# Designing a minibinder against an OsmC-like protein

The starting design is a helical minibinder of 84 residues that rests its second and third helices against an OsmC-like protein from Actinomycetota. The target sequence may represent a single domain of that protein.

Target sequence: MYQVRARSIGGGRAEVAAGTETIAFDASWASEPSGLPGPAELLASAFAACLLKNLERSGQLLPFRYDHAEVDVAARRQDAPPKFVEITWELRLVTDEPQHRVELLDRNLRQFGTVYNTLSAACTIEGRILTTPTSATS

Starting design: GKKLSPKEAEKMLEETAKRYIAEKKAKGEEPSIRSFLRFPFDSLSDNPHFQDKFYQFLIKHQEKGGKFKSVNDVVSKFAEFVNQ

This is the structural model for those sequences.
Amino acid sequence: MYQVRARSIGGGRAEVAAGTETIAFDASWASEPSGLPGPAELLASAFAACLLKNLERSGQLLPFRYDHAEVDVAARRQDAPPKFVEITWELRLVTDEPQHRVELLDRNLRQFGTVYNTLSAACTIEGRILTTPTSATS
Amino acid sequence: GKKLSPKEAEKMLEETAKRYIAEKKAKGEEPSIRSFLRFPFDSLSDNPHFQDKFYQFLIKHQEKGGKFKSVNDVVSKFAEFVNQ
């Protein structure tokens, strides 16, 4: 059901049409950084999107109230065979939800995410949710 | 934790809905669907198997574009879900 189209556009650059948008990415094998995301950053971005999209769903269904969310994702690879072996994540929420509901959210993000479950079959995934009360932000 | 049979899950939500209604009456508060959806997750925090099943139900119901008409509607549709 999900489909994308990617194409080279010259100079080691490429683009992919996904939904209504075009994403530029690095398809080169150059020694110098291009400034564009490569496959590793696109993978980490898909994982971050998984977390934020499922957070939004939990916001509707648990429900779970939050004013702001940011997530950092890191992916570590090995050389032989070339693959990712670890993904780490940190989700930072501005929320007044009590700790037991943050723990509920954490379980739901780990269990009911399509990208999460797919990647967990191939590599170790570790992460955490950190919270800040809404009164501590301006 | 133990896995829940369909009958156990159905009964557990029925009893949880009764407690929710009783608590609202005791506090002089009006029941609402949104506050009820929160209640099983708060009141059954020691039963992650039930919470996971209930969340799975909510996902499936939302994917169909469904809404709930009442607390009893949540209970009846959950019963349909677990008995599939």

All structures and outcomes described here are computed, and none rests on a binding measurement.

Binder helix 3 lies across a largely nonpolar patch, with its Tyr55 among target Ser58, Leu61, Leu62, Asn108 and Phe112. Binder Leu58 and Ile59 extend this packing, while binder Asp52 forms a salt bridge with target Arg107. On helix 2, binder Phe41 meets target Leu62 and Leu104, and binder Arg38 and Asp42 pair with target Glu97 and Arg101, respectively.

Every mutation is in the binder. Each variant is made from the best design so far and compared with it.

## Helix 3 and positions outside the contact surface

What happens when isoleucine 59 to methionine is combined with serine 76 to glutamate?

Result: The variant is a better predicted binder, and both mutations are carried forward. On helix 3, Met59 lies against target Arg57 and Phe112, just as isoleucine does. Position 76, on helix 4, has no lasting contact with the target in either form. The longer, more flexible methionine may fit its neighbours better, but neither mutation is tested alone, so neither can take the credit.

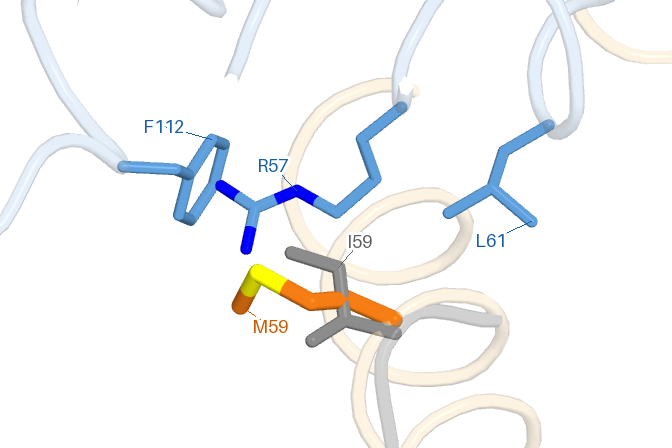
Isoleucine 59 to methionine, with the old side chain in gray, the new one in orange, and target Arg57, Leu61 and Phe112 in blue. These views use one predicted model apiece and draw its polar contacts as dashes; the description keeps to bonds found in a majority of the models.

How does the design respond to glutamate 63 to proline?

Result: The mutation is predicted to impair binding severely and is dropped. Binder Glu63, on helix 3, only grazes target Arg57, yet with proline there the binder can no longer be placed reliably on the target. Proline lacks a backbone amide hydrogen and may distort the helix that carries much of the interface.

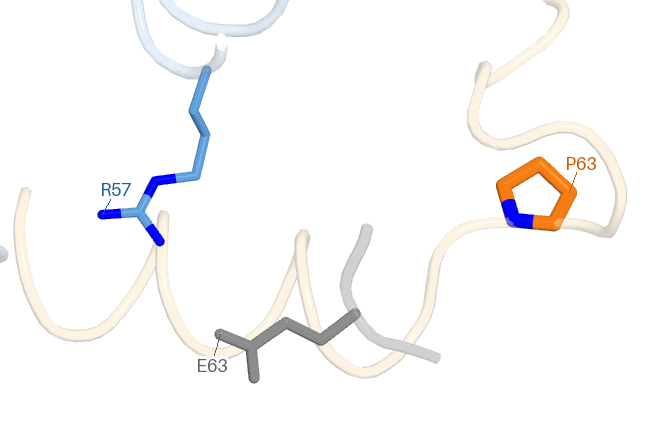
Glutamate 63 to proline near target Arg57, with the variant superimposed on the earlier design's pose.

What does leucine 44 to histidine do on helix 2?

Result: It is predicted to improve binding and joins the best design so far. Neither side chain stays in contact with the target. Elsewhere, binder Asp52 picks up packing against target Phe112, and binder Gln62 stops packing against target Leu61. The binder may settle a little differently, but these shifts do not clearly explain the gain.

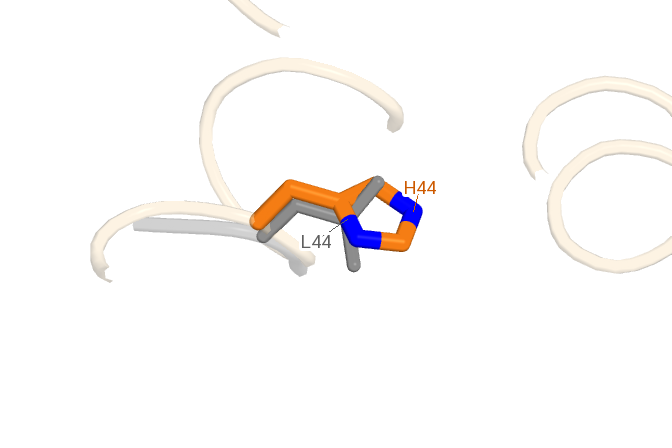
Leucine 44 to histidine, with no target residue near enough to show.

## The polar edges and the nonpolar patch

What is the effect of arginine 38 to glutamine?

Result: This variant is a poorer predicted binder, so arginine stays. From helix 2, Arg38 lies against target Pro63 and Arg101 and forms a salt bridge with target Glu97. Glutamine keeps only the contact with Arg101. It removes a close approach of two positive charges, but that relief apparently does not make up for losing both the packing and the salt bridge.

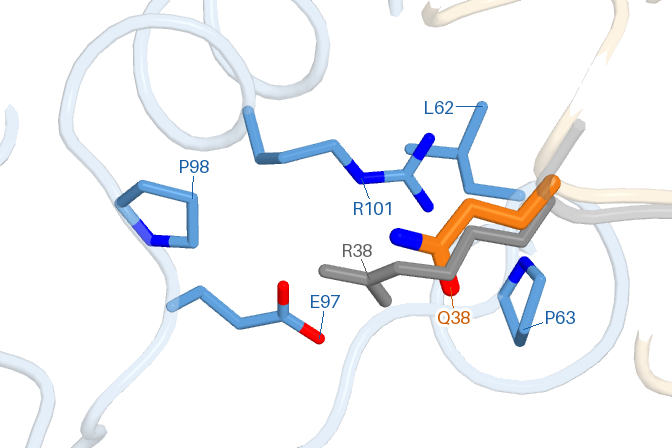
Arginine 38 to glutamine beside target Pro63, Glu97 and Arg101.

How does glutamine 62 to leucine fare on helix 3?

Result: It is expected to hurt and is not kept. Binder Gln62 makes a hydrogen bond to target Gln60, which leucine trades for packing against target Leu61. Binder Tyr55 also gains a hydrogen bond to target Arg57. The outcome suggests that a polar partner for target Gln60 is worth more here than extra nonpolar contact.

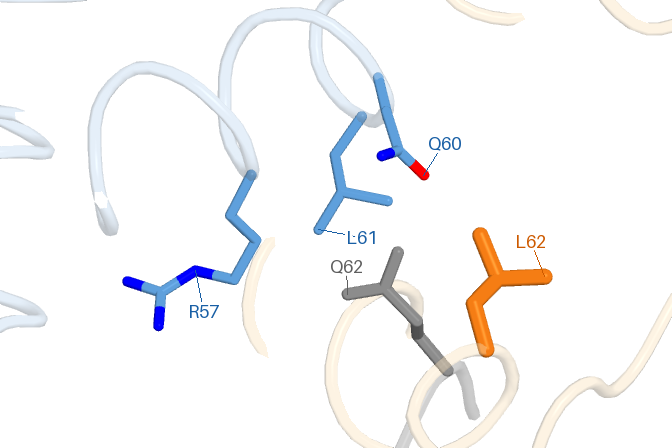
Glutamine 62 to leucine, shown with target Arg57, Gln60 and Leu61.

What follows from methionine 59 to glutamine?

Result: The mutation is predicted to be deleterious, and Met59 remains. Glutamine still reaches target Arg57 but loses target Phe112, while binder Gln62 regains contact with target Leu61. Methionine and glutamine are similar in length, so the likely cause is chemical: a polar amide suits the aromatic ring less well than a nonpolar side chain does.

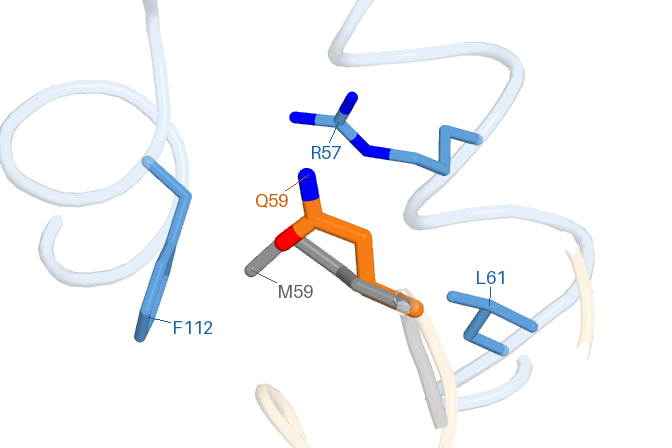
Methionine 59 to glutamine among target Arg57, Leu61 and Phe112.

What if aspartate 52 to methionine and tyrosine 55 to glutamine are made together?

Result: The variant is a far poorer predicted binder, and neither mutation is kept. Before the change, binder Asp52 forms a salt bridge with target Arg107, hydrogen-bonds to target Gln111 and touches target Phe112, while binder Tyr55 fills the middle of the nonpolar patch. Afterwards, no reliable bound arrangement emerges. Removing a charge pair and a large ring together probably strips helix 3 of its anchoring, although the share of each mutation is unknown.

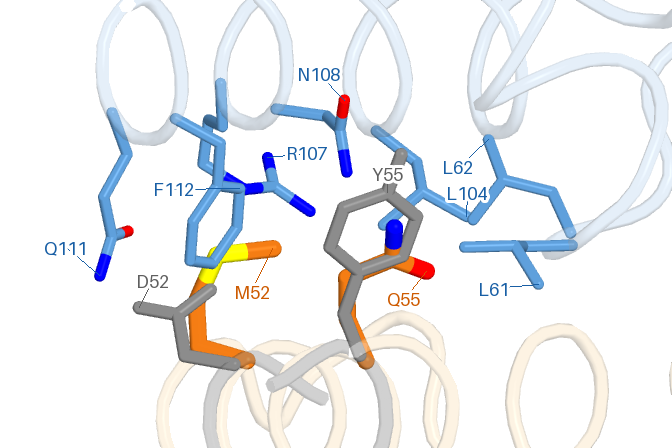
Aspartate 52 to methionine and tyrosine 55 to glutamine, with target residues including Leu61, Leu62, Arg107, Gln111 and Phe112.

## The periphery and the flanks of helices 2 and 3

Does lysine 3 to isoleucine change anything?

Result: It is predicted to be neutral, and lysine is retained. Position 3 sits in a loop near the binder's amino terminus, where neither the charged nor the nonpolar side chain engages the target consistently.

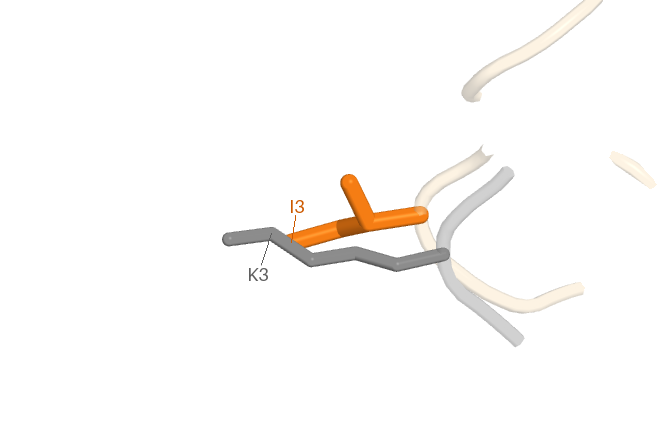
Lysine 3 to isoleucine, with no target residue within drawing range.

What does glutamate 63 to leucine do?

Result: It is predicted to impair binding, so Glu63 stays. The glancing contact with target Arg57 disappears, and binder Tyr55 gains a hydrogen bond to that arginine. Leucine suits helices well, so backbone distortion is an unlikely cause this time. The negative charge of glutamate may be useful near target Arg57 even without a stable salt bridge.

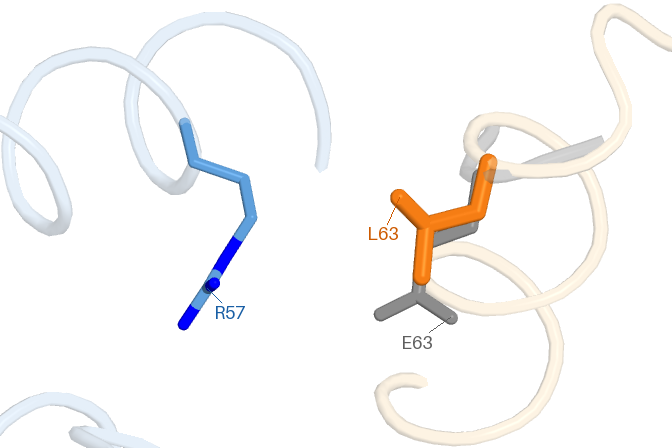
Glutamate 63 to leucine, shown with target Arg57.

How does proline 40 to valine affect the design?

Result: This mutation is predicted to be beneficial and is carried forward. Position 40 lies in helix 2 and has no persistent target contact before or after, but binder Arg34 now rests against target Pro63. Replacing proline may let the helix take a more regular shape and present its other side chains better.

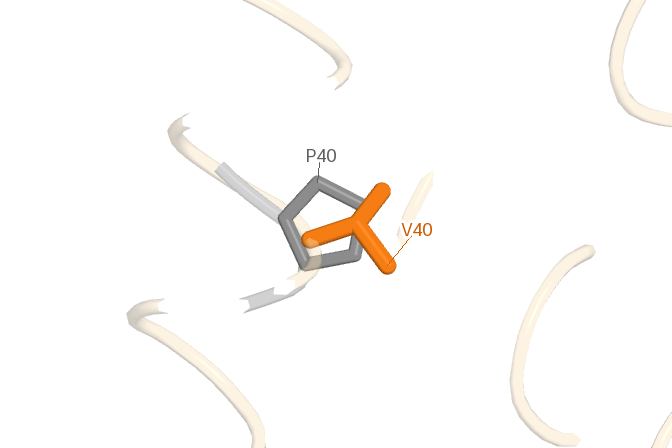
Proline 40 to valine, with no target residue close enough to appear.

What comes of pairing leucine 37 to proline with glutamine 62 to tryptophan?

Result: The pair is expected to hurt, and both mutations are discarded. On helix 2, either residue at position 37 only brushes target Leu61, Leu62 and Pro63. Binder Trp62 exchanges the hydrogen bond to target Gln60 for packing against target Leu61. Binder Tyr55 gains a hydrogen bond to target Arg57, and binder Arg34 loses its contact with target Pro63. The exchange at position 62 echoes the leucine variant there, and proline may also disturb helix 2, but the two effects cannot be separated.

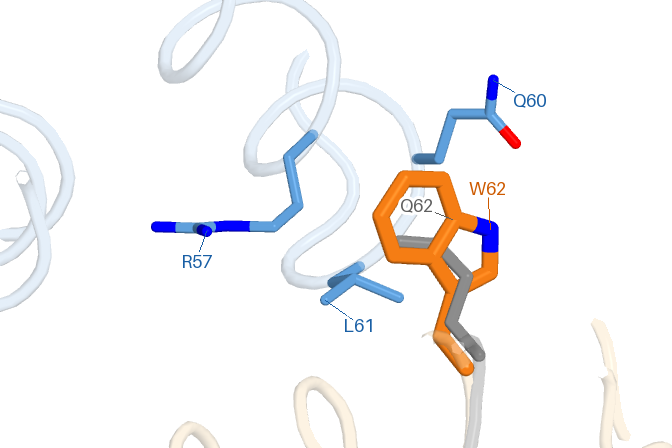
Glutamine 62 to tryptophan beside target Arg57, Gln60 and Leu61.

## The charged face of helix 2 and the amino-terminal loop

What happens with arginine 38 to tyrosine?

Result: Predicted binding is about the same, and the best design so far keeps arginine. Tyrosine gives up the salt bridge with target Glu97 but, unlike glutamine, stays against both target Pro63 and Arg101. It also removes the positive charge beside Arg101, and binder Asp42 gains packing against target His100. The salt bridge therefore seems dispensable when the surrounding contacts hold.

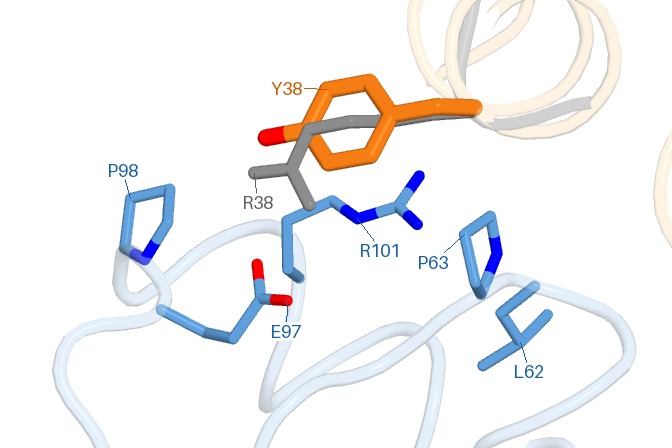
Arginine 38 to tyrosine, shown with target Pro63, Glu97 and Arg101.

How does lysine 3 to isoleucine behave now that binder Val40 is present?

Result: Once again it is expected neither to help nor to hurt, and it is not adopted. This loop position still makes no regular contact with the target, whichever side chain it carries.

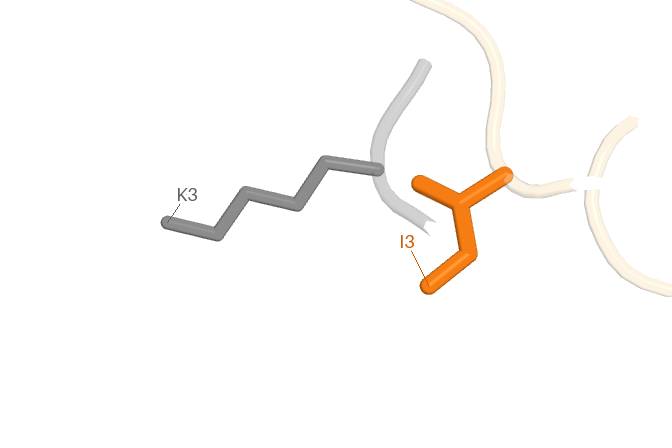
Lysine 3 to isoleucine, with no target residue near enough to draw.

What is the effect of aspartate 42 to serine?

Result: The variant is a poorer predicted binder and is set aside. Binder Asp42 makes a hydrogen bond to target His100 and a salt bridge with target Arg101, whereas serine scarcely reaches either. A short, neutral hydroxyl appears to be an inadequate substitute for a carboxylate at this basic spot.

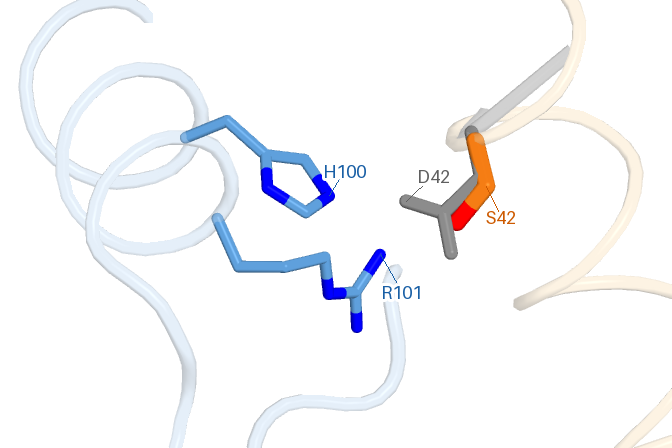
Aspartate 42 to serine opposite target His100 and Arg101.

## Packing around target Leu61 and Pro63, and binder helix 1

How does leucine 58 to isoleucine fare?

Result: It is predicted to be deleterious, so Leu58 remains on helix 3. Both side chains touch target Leu61, and the variant adds a hydrogen bond from binder Tyr55 to target Arg57. These contacts do not account for the loss. Isoleucine branches closer to the backbone, which may suit the helix or the local packing less well.

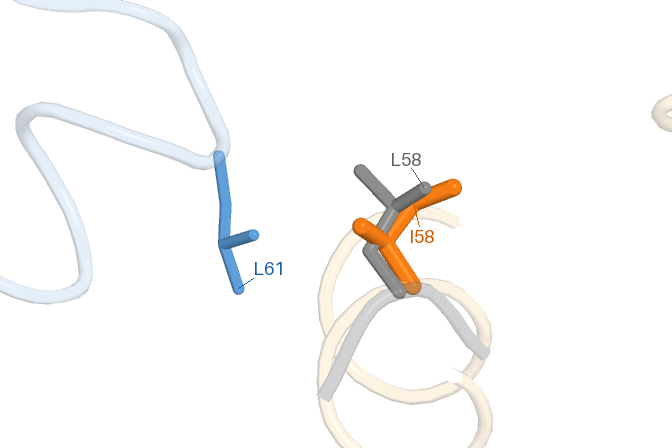
Leucine 58 to isoleucine next to target Leu61.

What does arginine 38 to tryptophan do?

Result: It is predicted to impair binding and is not kept. Like tyrosine, tryptophan lies against target Pro63 and Arg101 and gives up the pairing with target Glu97. Here, however, the neighbouring salt bridge between binder Asp42 and target Arg101 is lost too. The larger ring may crowd that pair apart, a reading consistent with the cost of serine at position 42.

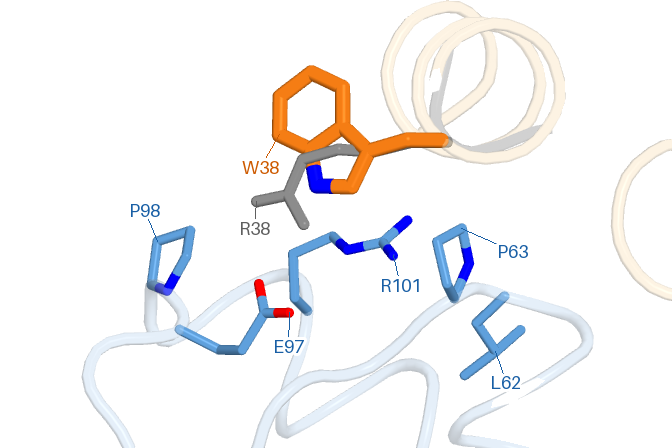
Arginine 38 to tryptophan among target Pro63, Glu97 and Arg101.

What follows from arginine 34 to tyrosine?

Result: The mutation is predicted to be neutral, and Arg34 stays. Either side chain reaches from helix 2 to rest against target Pro63, which suggests that this contact does not need a positive charge.

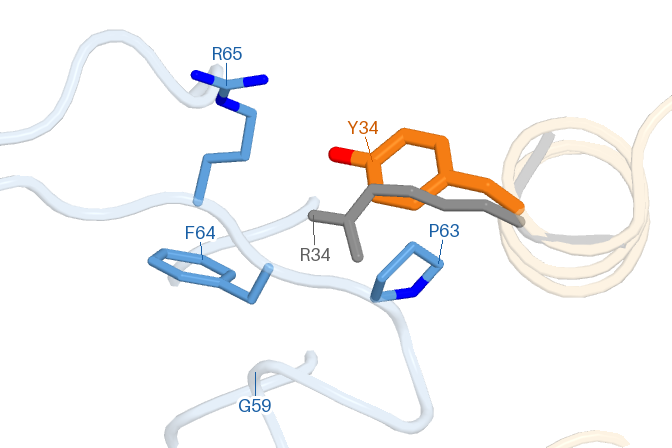
Arginine 34 to tyrosine near target Gly59, Pro63, Phe64 and Arg65.

How does the design respond to tyrosine 55 to phenylalanine?

Result: The variant is about as good a predicted binder as the best design so far, which keeps tyrosine. Phenylalanine loses the hydrogen bond to target Ser58 but preserves the packing against target Ser58, Leu61, Leu62, Asn108 and Phe112. Since only the hydroxyl is removed, the ring appears to supply most of what this position contributes.

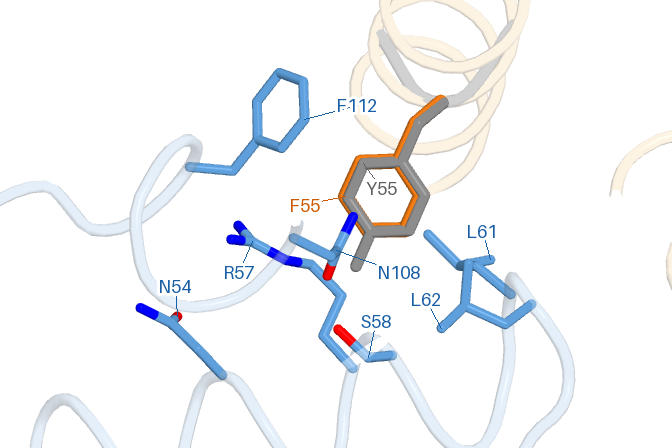
Tyrosine 55 to phenylalanine, with target residues including Ser58, Leu61, Leu62, Asn108 and Phe112.

What is the effect of lysine 24 to glutamine?

Result: It is expected to make no real difference and is not adopted. Position 24 is on helix 1, and neither side chain has a sustained contact with the target.

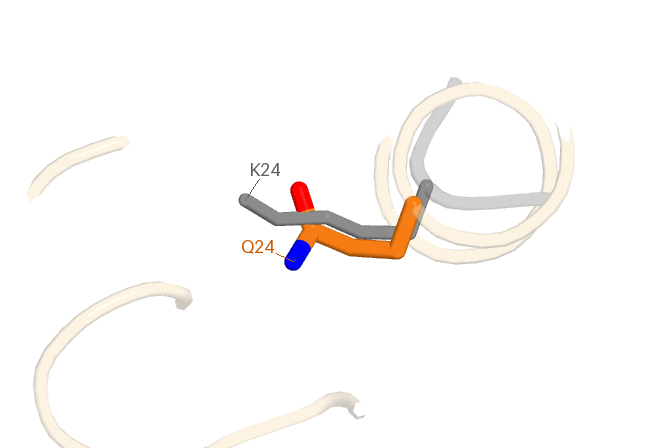
Lysine 24 to glutamine, with no target residue close enough to show.

## The resulting interface

The best design overall carries isoleucine 59 to methionine, serine 76 to glutamate, leucine 44 to histidine and proline 40 to valine. It is a far better predicted binder than the starting design, and its interface is modelled with confidence.

Final design: GKKLSPKEAEKMLEETAKRYIAEKKAKGEEPSIRSFLRFVFDSHSDNPHFQDKFYQFLMKHQEKGGKFKSVNDVVEKFAEFVNQ

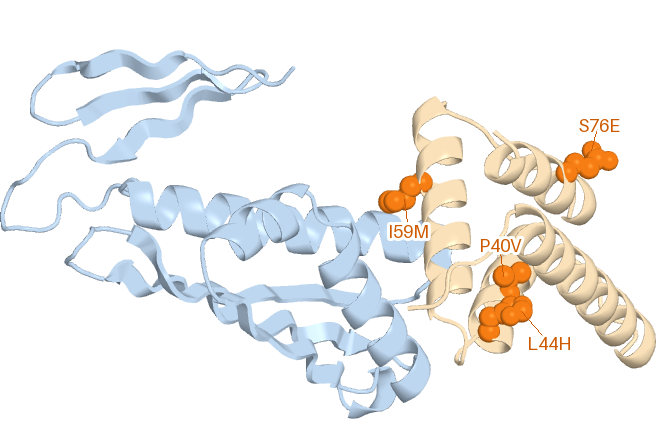
The whole final complex, with the target in pale blue, the binder in pale orange, and the side chains that differ from the start as orange spheres.

Of the new residues, only Met59 is in steady contact with the target. The predicted gains from Val40 and His44 suggest that positions supporting an interface helix deserve attention too.

## What this target wants from a binder

On helix 3, the predictions favor nonpolar side chains over target Leu61, Leu62 and Phe112. That means an aromatic ring at binder position 55, with or without a hydroxyl, leucine at 58, and methionine rather than glutamine at 59. Around this core they favor binder Gln62 facing target Gln60 and binder Glu63 near target Arg57. Binder Asp52 pairs with target Arg107, though its value is not tested alone.

On helix 2, the predictions favor aspartate at binder position 42, against target His100 and Arg101. Position 38 accepts arginine or tyrosine, both of which cover target Pro63 while leaving the Asp42 salt bridge intact, and position 34 accepts the same two residues. Binder Phe41, like Pro48 and Gln56 on helix 3, contacts the target but is never varied.

The predictions argue against proline at binder position 63, against replacing Asp52 and Tyr55 together with methionine and glutamine, and against tryptophan or glutamine at 38. They also disfavor trading the polar residues at binder positions 62 and 63 for nonpolar ones, even where the trade adds packing.